Scientist: The target is alpha-ribazole phosphatase from Burkholderiaceae, and the binder is a 63-residue miniprotein.

Target: MDLILIRHPEVAVDAGICYGQSDVPLRRDVRDLASMLSARMEELNAPVCIDGWHTSPLQRCASIAHALGANAHIDARLAEMHFGAWEGCAWDTIDRALIDAWAADIEHARPHGGESFAQFARRVIAWFEAACVDQQAVHVIAHAGVMRVLASHLLGIARENALQWPLDFGAIAWFRRVRGQWLLVRWNA

Starting binder: MTDKEYIKENRKKIIELKPNADDEELELVDKFKEKGSVDNFTDEEIELMKKIVKRFSVITAFG

Predicted starting complex, target first:
Amino acid sequence: MDLILIRHPEVAVDAGICYGQSDVPLRRDVRDLASMLSARMEELNAPVCIDGWHTSPLQRCASIAHALGANAHIDARLAEMHFGAWEGCAWDTIDRALIDAWAADIEHARPHGGESFAQFARRVIAWFEAACVDQQAVHVIAHAGVMRVLASHLLGIARENALQWPLDFGAIAWFRRVRGQWLLVRWNA
Amino acid sequence: MTDKEYIKENRKKIIELKPNADDEELELVDKFKEKGSVDNFTDEEIELMKKIVKRFSVITAFG
């Protein structure tokens, strides 16, 4: 089985703004972005399955899935981590003591009042366990947090360690299940 | 990965992001920028740099 994860392209919000589940738009024309993504998947020789597409409900993901012509399953469990009161704030305006408390206990701390990383991971893994049964290929258009949770889960790594991995807007991650184990084929492609 | 390697691998974040940092942390960031390494940092300085790197890693990890 192949699992293809795609981080949505650049958003219209300035760098350094926390947006989480806020439904922010893409920076560029969706059709152009979808065409670029299709070309990159073809270049990677990534398997394509027309019926195996899933997307976050947020427009920065779902609009790309629609423009690709995919009959994508929209699933709320694929939404980015909810940052509560921090959403819409510039990171550099949020009290440093709160960010450090969050960083010191990333799994459980919720100083923003939104989701803990553990709560977020639980719903993402629940999606994976439901959607990725008896499939040849699954494609997901989602967010950086979702991809880090899935990657760490598949590879058996503590998910905090995945927070530091480079992952660009529009990047592709490719996993393959072989003999009951997940292989990392590509990361940040 | 050693603490020094961890800080080195995150050089881009340290240099490019506007740190939400106090004067001590900013002075340490400036020292890192000037020296290009942490080889001569004290253990206390290394712990502060790790905290800064961790802060930048969590704020850039999502979206």

Colleague: The structures here are modelled and the effects on binding are forecasts, not measurements, so any of them may be mistaken.

Scientist: The first round pairs Lys13Glu, in helix 1, with Phe62Glu, in the loop at the binder's C-terminal end. What happens?

Colleague: Predicted affinity decreases sharply, and the baseline stays as it is. Phe62 sits among the target's Met81, Phe83, Trp102, Phe117 and Leu163, while Lys13 only grazes the target's Gln164. With both mutations, the model finds no reliable placement for the binder. A likely reason is that a charged glutamate suits that greasy pocket badly, though the round doesn't separate the two changes.

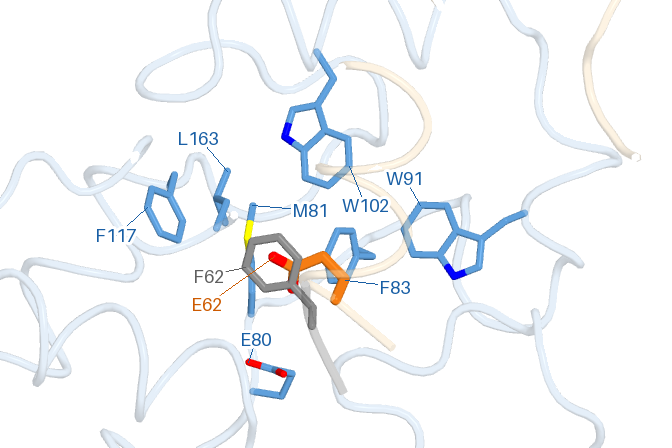
Phe62Glu with the target's Glu80, Met81, Phe83, Trp91, Trp102, Phe117 and Leu163; old side chain gray, new one orange, target residues blue. Here and below, any dashes link polar atoms that lie close in one sampled model; some don't hold up in repeat predictions, and the text doesn't count them.

Scientist: Next come Ala61Ser, at the end of helix 3, and Gly63Asn, at the C-terminus. Do they help?

Colleague: Predicted affinity stays about the same, so neither is kept. Ser61 keeps the backbone hydrogen bond to the target's Arg148 and adds a side-chain one to the backbone of Leu163. Asn63 keeps the glycine's backbone bonds to Arg7, Glu80 and Ala144, and its side chain adds bonds to the backbone of Ile17, Tyr19 and Gly20. The contacts don't explain why these extras bring no gain.

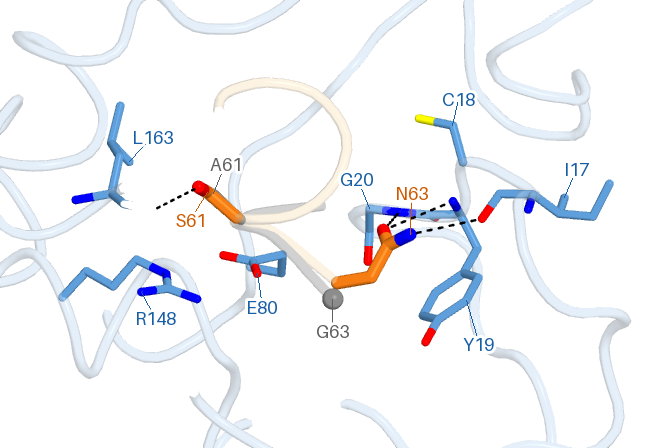
Gly63Asn and Ala61Ser with the target's Ile17, Cys18, Tyr19, Gly20, Glu80, Arg148 and Leu163.

Scientist: And Arg11Met in helix 1 with Glu24Ser in helix 2?

Colleague: No real change is predicted, and the baseline stands. Neither position has a steady contact with the target before or after, which probably accounts for the flat result.

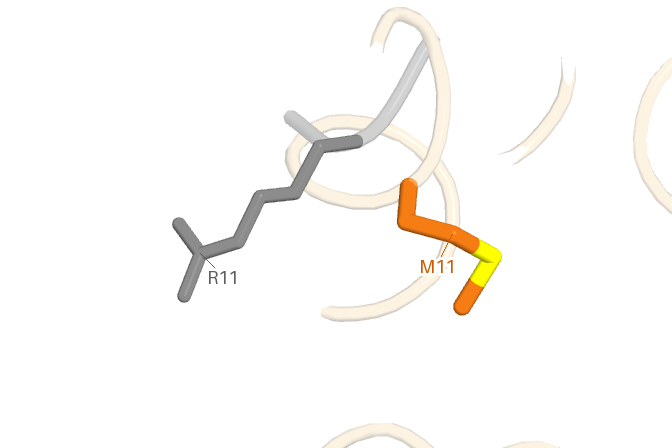
Arg11Met, with no target residue close enough to be drawn.

Scientist: This round has three mutations: Asn10Leu in helix 1, and Val58Ile and Ile59Gly in helix 3.

Colleague: The combination is expected to hurt, so it is dropped. Ile58 keeps all of valine's contacts with the target's Trp102, Ala103 and Ile106. Leu10 loses only a faint touch on Gln164. Ile59 rests against Trp91, whereas Gly59 hardly reaches it. Losing that hydrophobic side chain is the likeliest cause, but the mutations aren't tested apart.

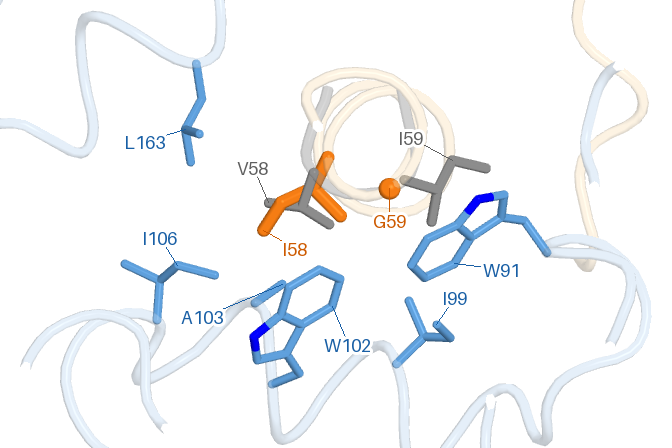
Val58Ile and Ile59Gly with the target's Trp91, Ile99, Trp102, Ala103, Ile106 and Leu163.

Scientist: What about Ala61Phe with Gly63Ala?

Colleague: Predicted affinity decreases, and the baseline is unchanged. Phe61 gains contact with the target's Gln164 but loses the backbone bond to Arg148. Ala63 keeps its backbone bond to Arg7 but not those to Glu80 and Ala144. Lys54's salt bridge with Glu160 goes too. Perhaps the bulk of phenylalanine disturbs this tightly bonded end.

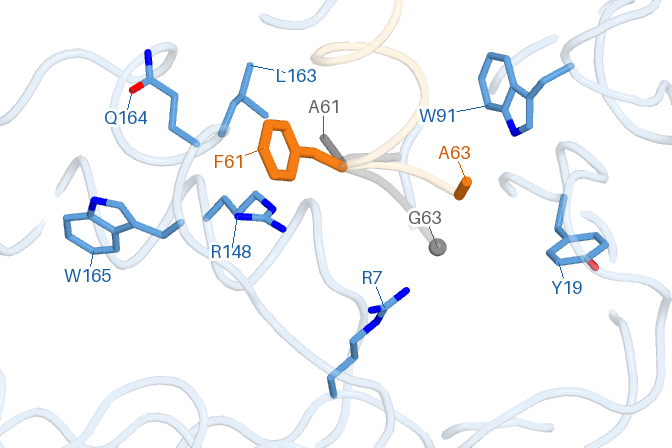
Ala61Phe and Gly63Ala with the target's Arg7, Tyr19, Trp91, Arg148, Leu163, Gln164 and Trp165.

Scientist: Now Asn20Gln, in the loop before helix 2, and Arg55Trp, in helix 3.

Colleague: This pair is expected to hurt and isn't carried forward. Gln20 still bonds to the backbone of the target's Ile94 and touches Asp92. Trp55 keeps contact with Ile99 but loses arginine's salt bridge with Asp100. The binder's Asp22 also lets go of Arg96. Tryptophan has no charge to offer Asp100, which may be part of the cost.

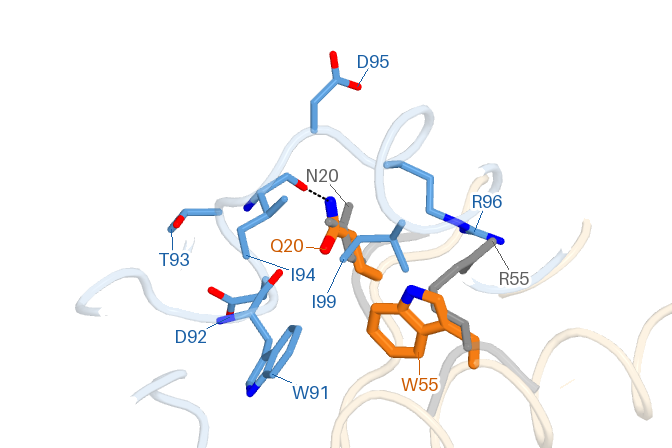
Asn20Gln and Arg55Trp with the target's Trp91, Asp92, Thr93, Ile94, Asp95, Arg96 and Ile99.

Scientist: Asp22Asn, in that same loop, goes with Ile59Val. Better or worse?

Colleague: Neither: the prediction is about level, and the baseline stays. Asn22 still touches the target's Arg96 but gives up the salt bridge. Val59 keeps Trp91, adds Ile99 and gains a backbone bond to Trp91. Valine is still hydrophobic, which may be why position 59 tolerates it.

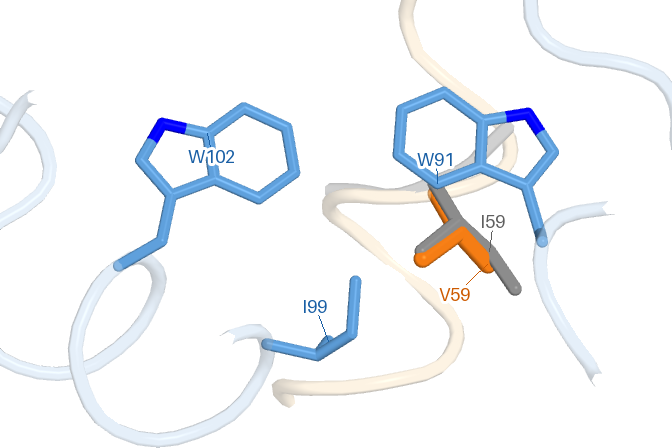
Ile59Val with the target's Trp91, Ile99 and Trp102.

Scientist: Then Lys54Arg and Arg55Phe, neighbours in helix 3.

Colleague: Predicted affinity decreases, so both are discarded. Lys54 bonds to the backbone of the target's Ala103 and forms a salt bridge with Glu160; Arg54 has neither and only brushes Ala103 and Ile106. Phe55 keeps Ile99 but loses the salt bridge with Asp100. Arginine carries the same charge as lysine, so charge alone can't explain the change at 54.

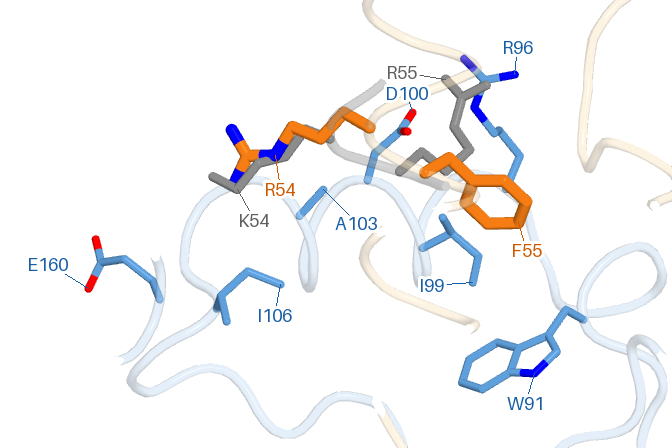
Lys54Arg and Arg55Phe with the target's Trp91, Arg96, Ile99, Asp100, Ala103, Ile106 and Glu160.

Scientist: Phe62His and Gly63Val change the C-terminal end together. How do they fare?

Colleague: They are expected to hurt, and the baseline holds. His62 still meets the target's Phe83, Trp102 and Phe117 and gains Trp91, but loses Met81, Gly145 and Leu163. Val63 keeps the backbone bond to Arg7 and loses those to Glu80 and Ala144. Histidine is smaller and more polar than phenylalanine, so it probably fills the pocket less well.

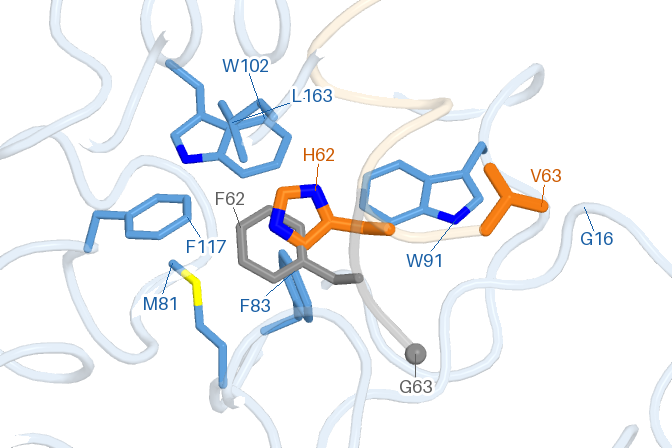
Phe62His and Gly63Val with the target's Gly16, Met81, Phe83, Trp91, Trp102, Phe117 and Leu163.

Scientist: Three more: Pro19Tyr in the loop before helix 2, Ser57Ile in helix 3, and Gly63Ser.

Colleague: Predicted affinity increases, and all three join the baseline. The binder's new Tyr19 contacts the target's Gly16 and bonds to its backbone, where proline touches nothing. Ile57 makes fuller contact with Leu163 and Gln164. Ser63 keeps every backbone bond of the glycine, and its side chain adds one to Arg7. The new contacts plausibly explain the gain, but not how it divides among the mutations.

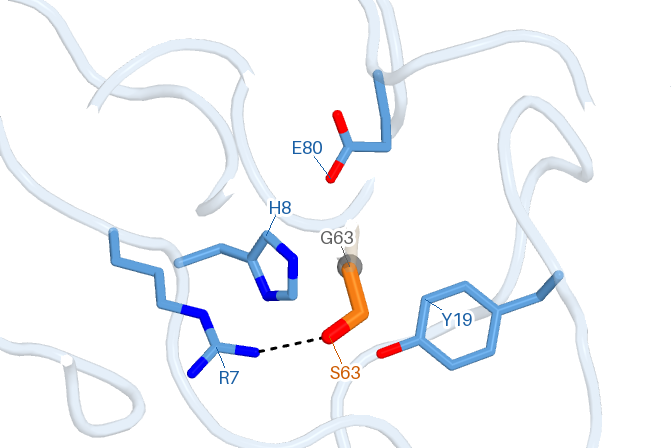
Gly63Ser with the target's Arg7, His8, Tyr19 and Glu80.

Scientist: On that new baseline, what do Glu25Arg, in helix 2, and Ala61Glu do?

Colleague: Predicted affinity falls steeply, and both are rejected. Glu25 pairs with the target's Arg96, and Ala61 sits against Leu163 with a backbone bond to Arg148. After the change the model no longer places the binder dependably. An arginine at 25 would probably repel Arg96, but Ala61Glu may share the blame.

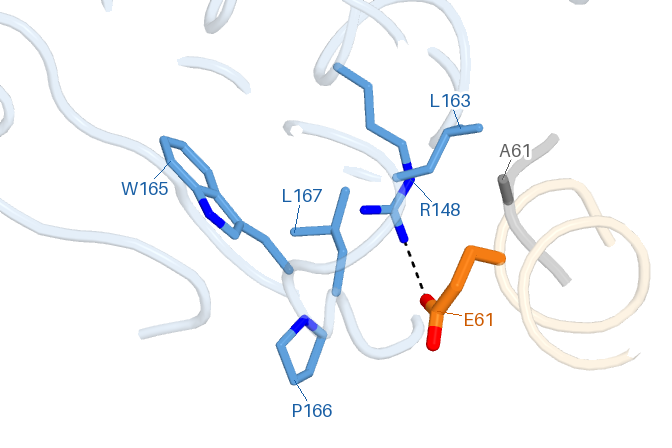
Ala61Glu with the target's Arg148, Leu163, Trp165, Pro166 and Leu167.

Scientist: Glu25Arg returns, now with Lys18Leu and Asp22Asn, both in the loop before helix 2.

Colleague: It is expected to hurt again, though less severely, and the baseline stays. Arg25 has no steady contact, so the salt bridge with the target's Arg96 is gone. Asn22 touches Arg96 without a salt bridge, and Leu18 loses a faint touch on Asp92. Like charges at 25 and Arg96 again offer a plausible reason.

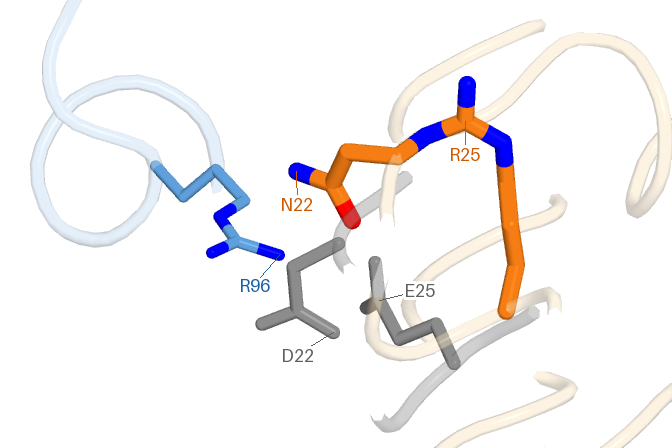
Asp22Asn and Glu25Arg with the target's Arg96, the old binder laid onto the new pose.

Scientist: How about Glu25Lys, Arg55Gln and Ile59Met?

Colleague: Predicted affinity decreases, and none is kept. Lys25 swaps its partner, leaving the target's Arg96 for a salt bridge with Asp100. Gln55 keeps Ile99 but loses its own salt bridge with Asp100, and Met59 keeps Trp91 but not Ile99. Glutamine's lack of charge may contribute, though three changes at once blur the cause.

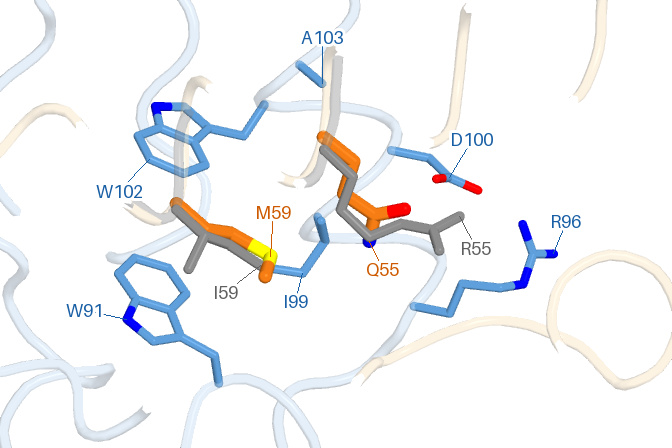
Arg55Gln and Ile59Met with the target's Trp91, Arg96, Ile99, Asp100, Trp102 and Ala103.

Scientist: Next, Ala21Leu and Asp22Ser, side by side in the loop.

Colleague: This pair is expected to help, and it enters the baseline. That is surprising, because Ser22 gives up the salt bridge with the target's Arg96, and both new residues only skim that arginine. Asn20 does gain contact with Asp92, but the contacts don't really explain the improvement.

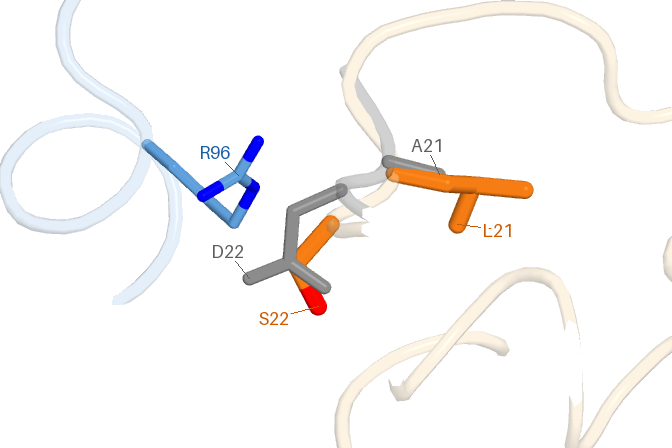
Asp22Ser and Ala21Leu with the target's Arg96.

Scientist: And Glu9Gln with Lys13Leu, both in helix 1?

Colleague: Predicted affinity increases, so both are carried forward. Again the contacts give no clear reason: Gln9 gains a light touch on the target's Gln164, while Leu13 loses lysine's side-chain bond to that residue's backbone.

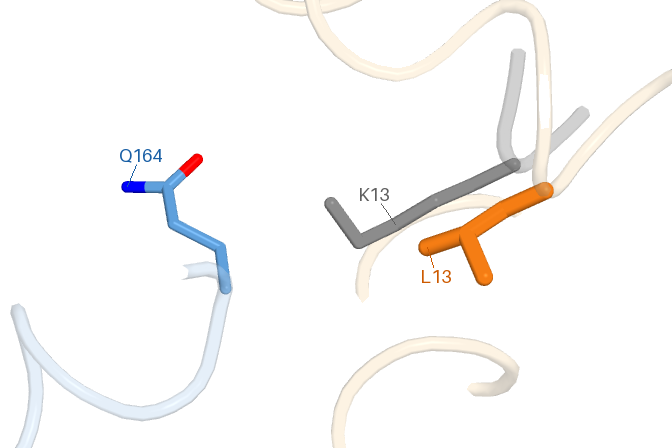
Lys13Leu with the target's Gln164.

Scientist: What of Glu25Asp, Arg55Tyr and Val58Glu?

Colleague: Predicted affinity drops heavily, and the baseline is kept. Asp25 preserves the salt bridge with the target's Arg96. Tyr55 holds Ile99 but loses the one with Asp100. Glu58 keeps Ile106 but loses Trp102 and Ala103. A charged side chain in that hydrophobic spot is a likely culprit, though not an isolated one.

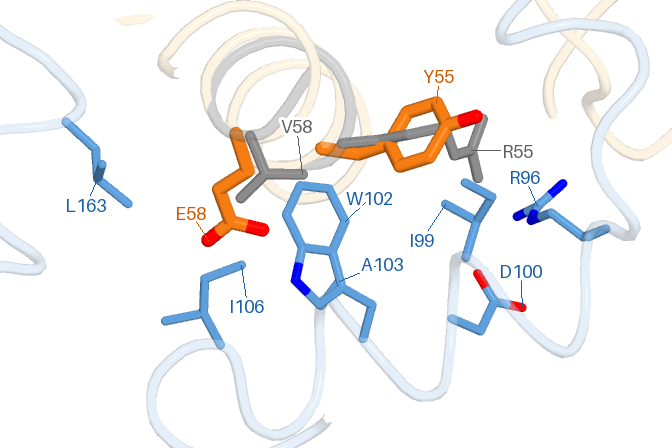
Val58Glu and Arg55Tyr with the target's Arg96, Ile99, Asp100, Trp102, Ala103, Ile106 and Leu163.

Scientist: So which design ends up best?

Colleague: The baseline carrying Glu9Gln, Lys13Leu, Pro19Tyr, Ala21Leu, Asp22Ser, Ser57Ile and Gly63Ser. Its predicted affinity is far higher than the starting binder's.

Best design: MTDKEYIKQNRKLIIELKYNLSDEELELVDKFKEKGSVDNFTDEEIELMKKIVKRFIVITAFS

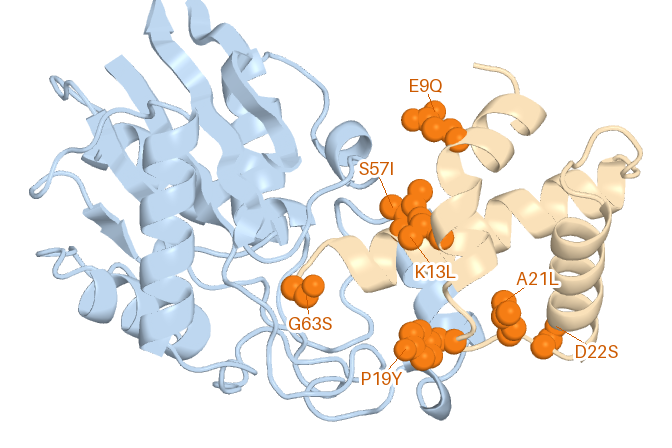
The whole final complex, target pale blue and binder pale orange, with the side chains that differ from the start as orange spheres.

Scientist: What does this target want from a binder?

Colleague: The predictions favor a hydrophobic core from helix 3 into the C-terminal loop. Position 62 wants a large aromatic: phenylalanine fills the pocket, and glutamate and histidine both appear in losing rounds. Position 58 wants a branched hydrophobic residue and no acid. Position 59 wants isoleucine or valine, not glycine.

Around that core, charges should match. Arg55 and Lys51 pair with the target's Asp100, and every uncharged replacement tried at 55 sits in a losing round. Lys54 reaches Glu160, and arginine there loses that contact. Position 25 favors an acid facing Arg96; avoid a positive charge. Position 22 can do without its charge.

The C-terminal end favors small residues: alanine or serine at 61, and serine at 63, where the backbone bonds matter. Tyr19 and Ile57 add useful contacts, but they arrive together with Ser63, so their separate worth is unknown. The gains at 9, 13, 21 and 22 are also shared within pairs, and their cause remains unclear.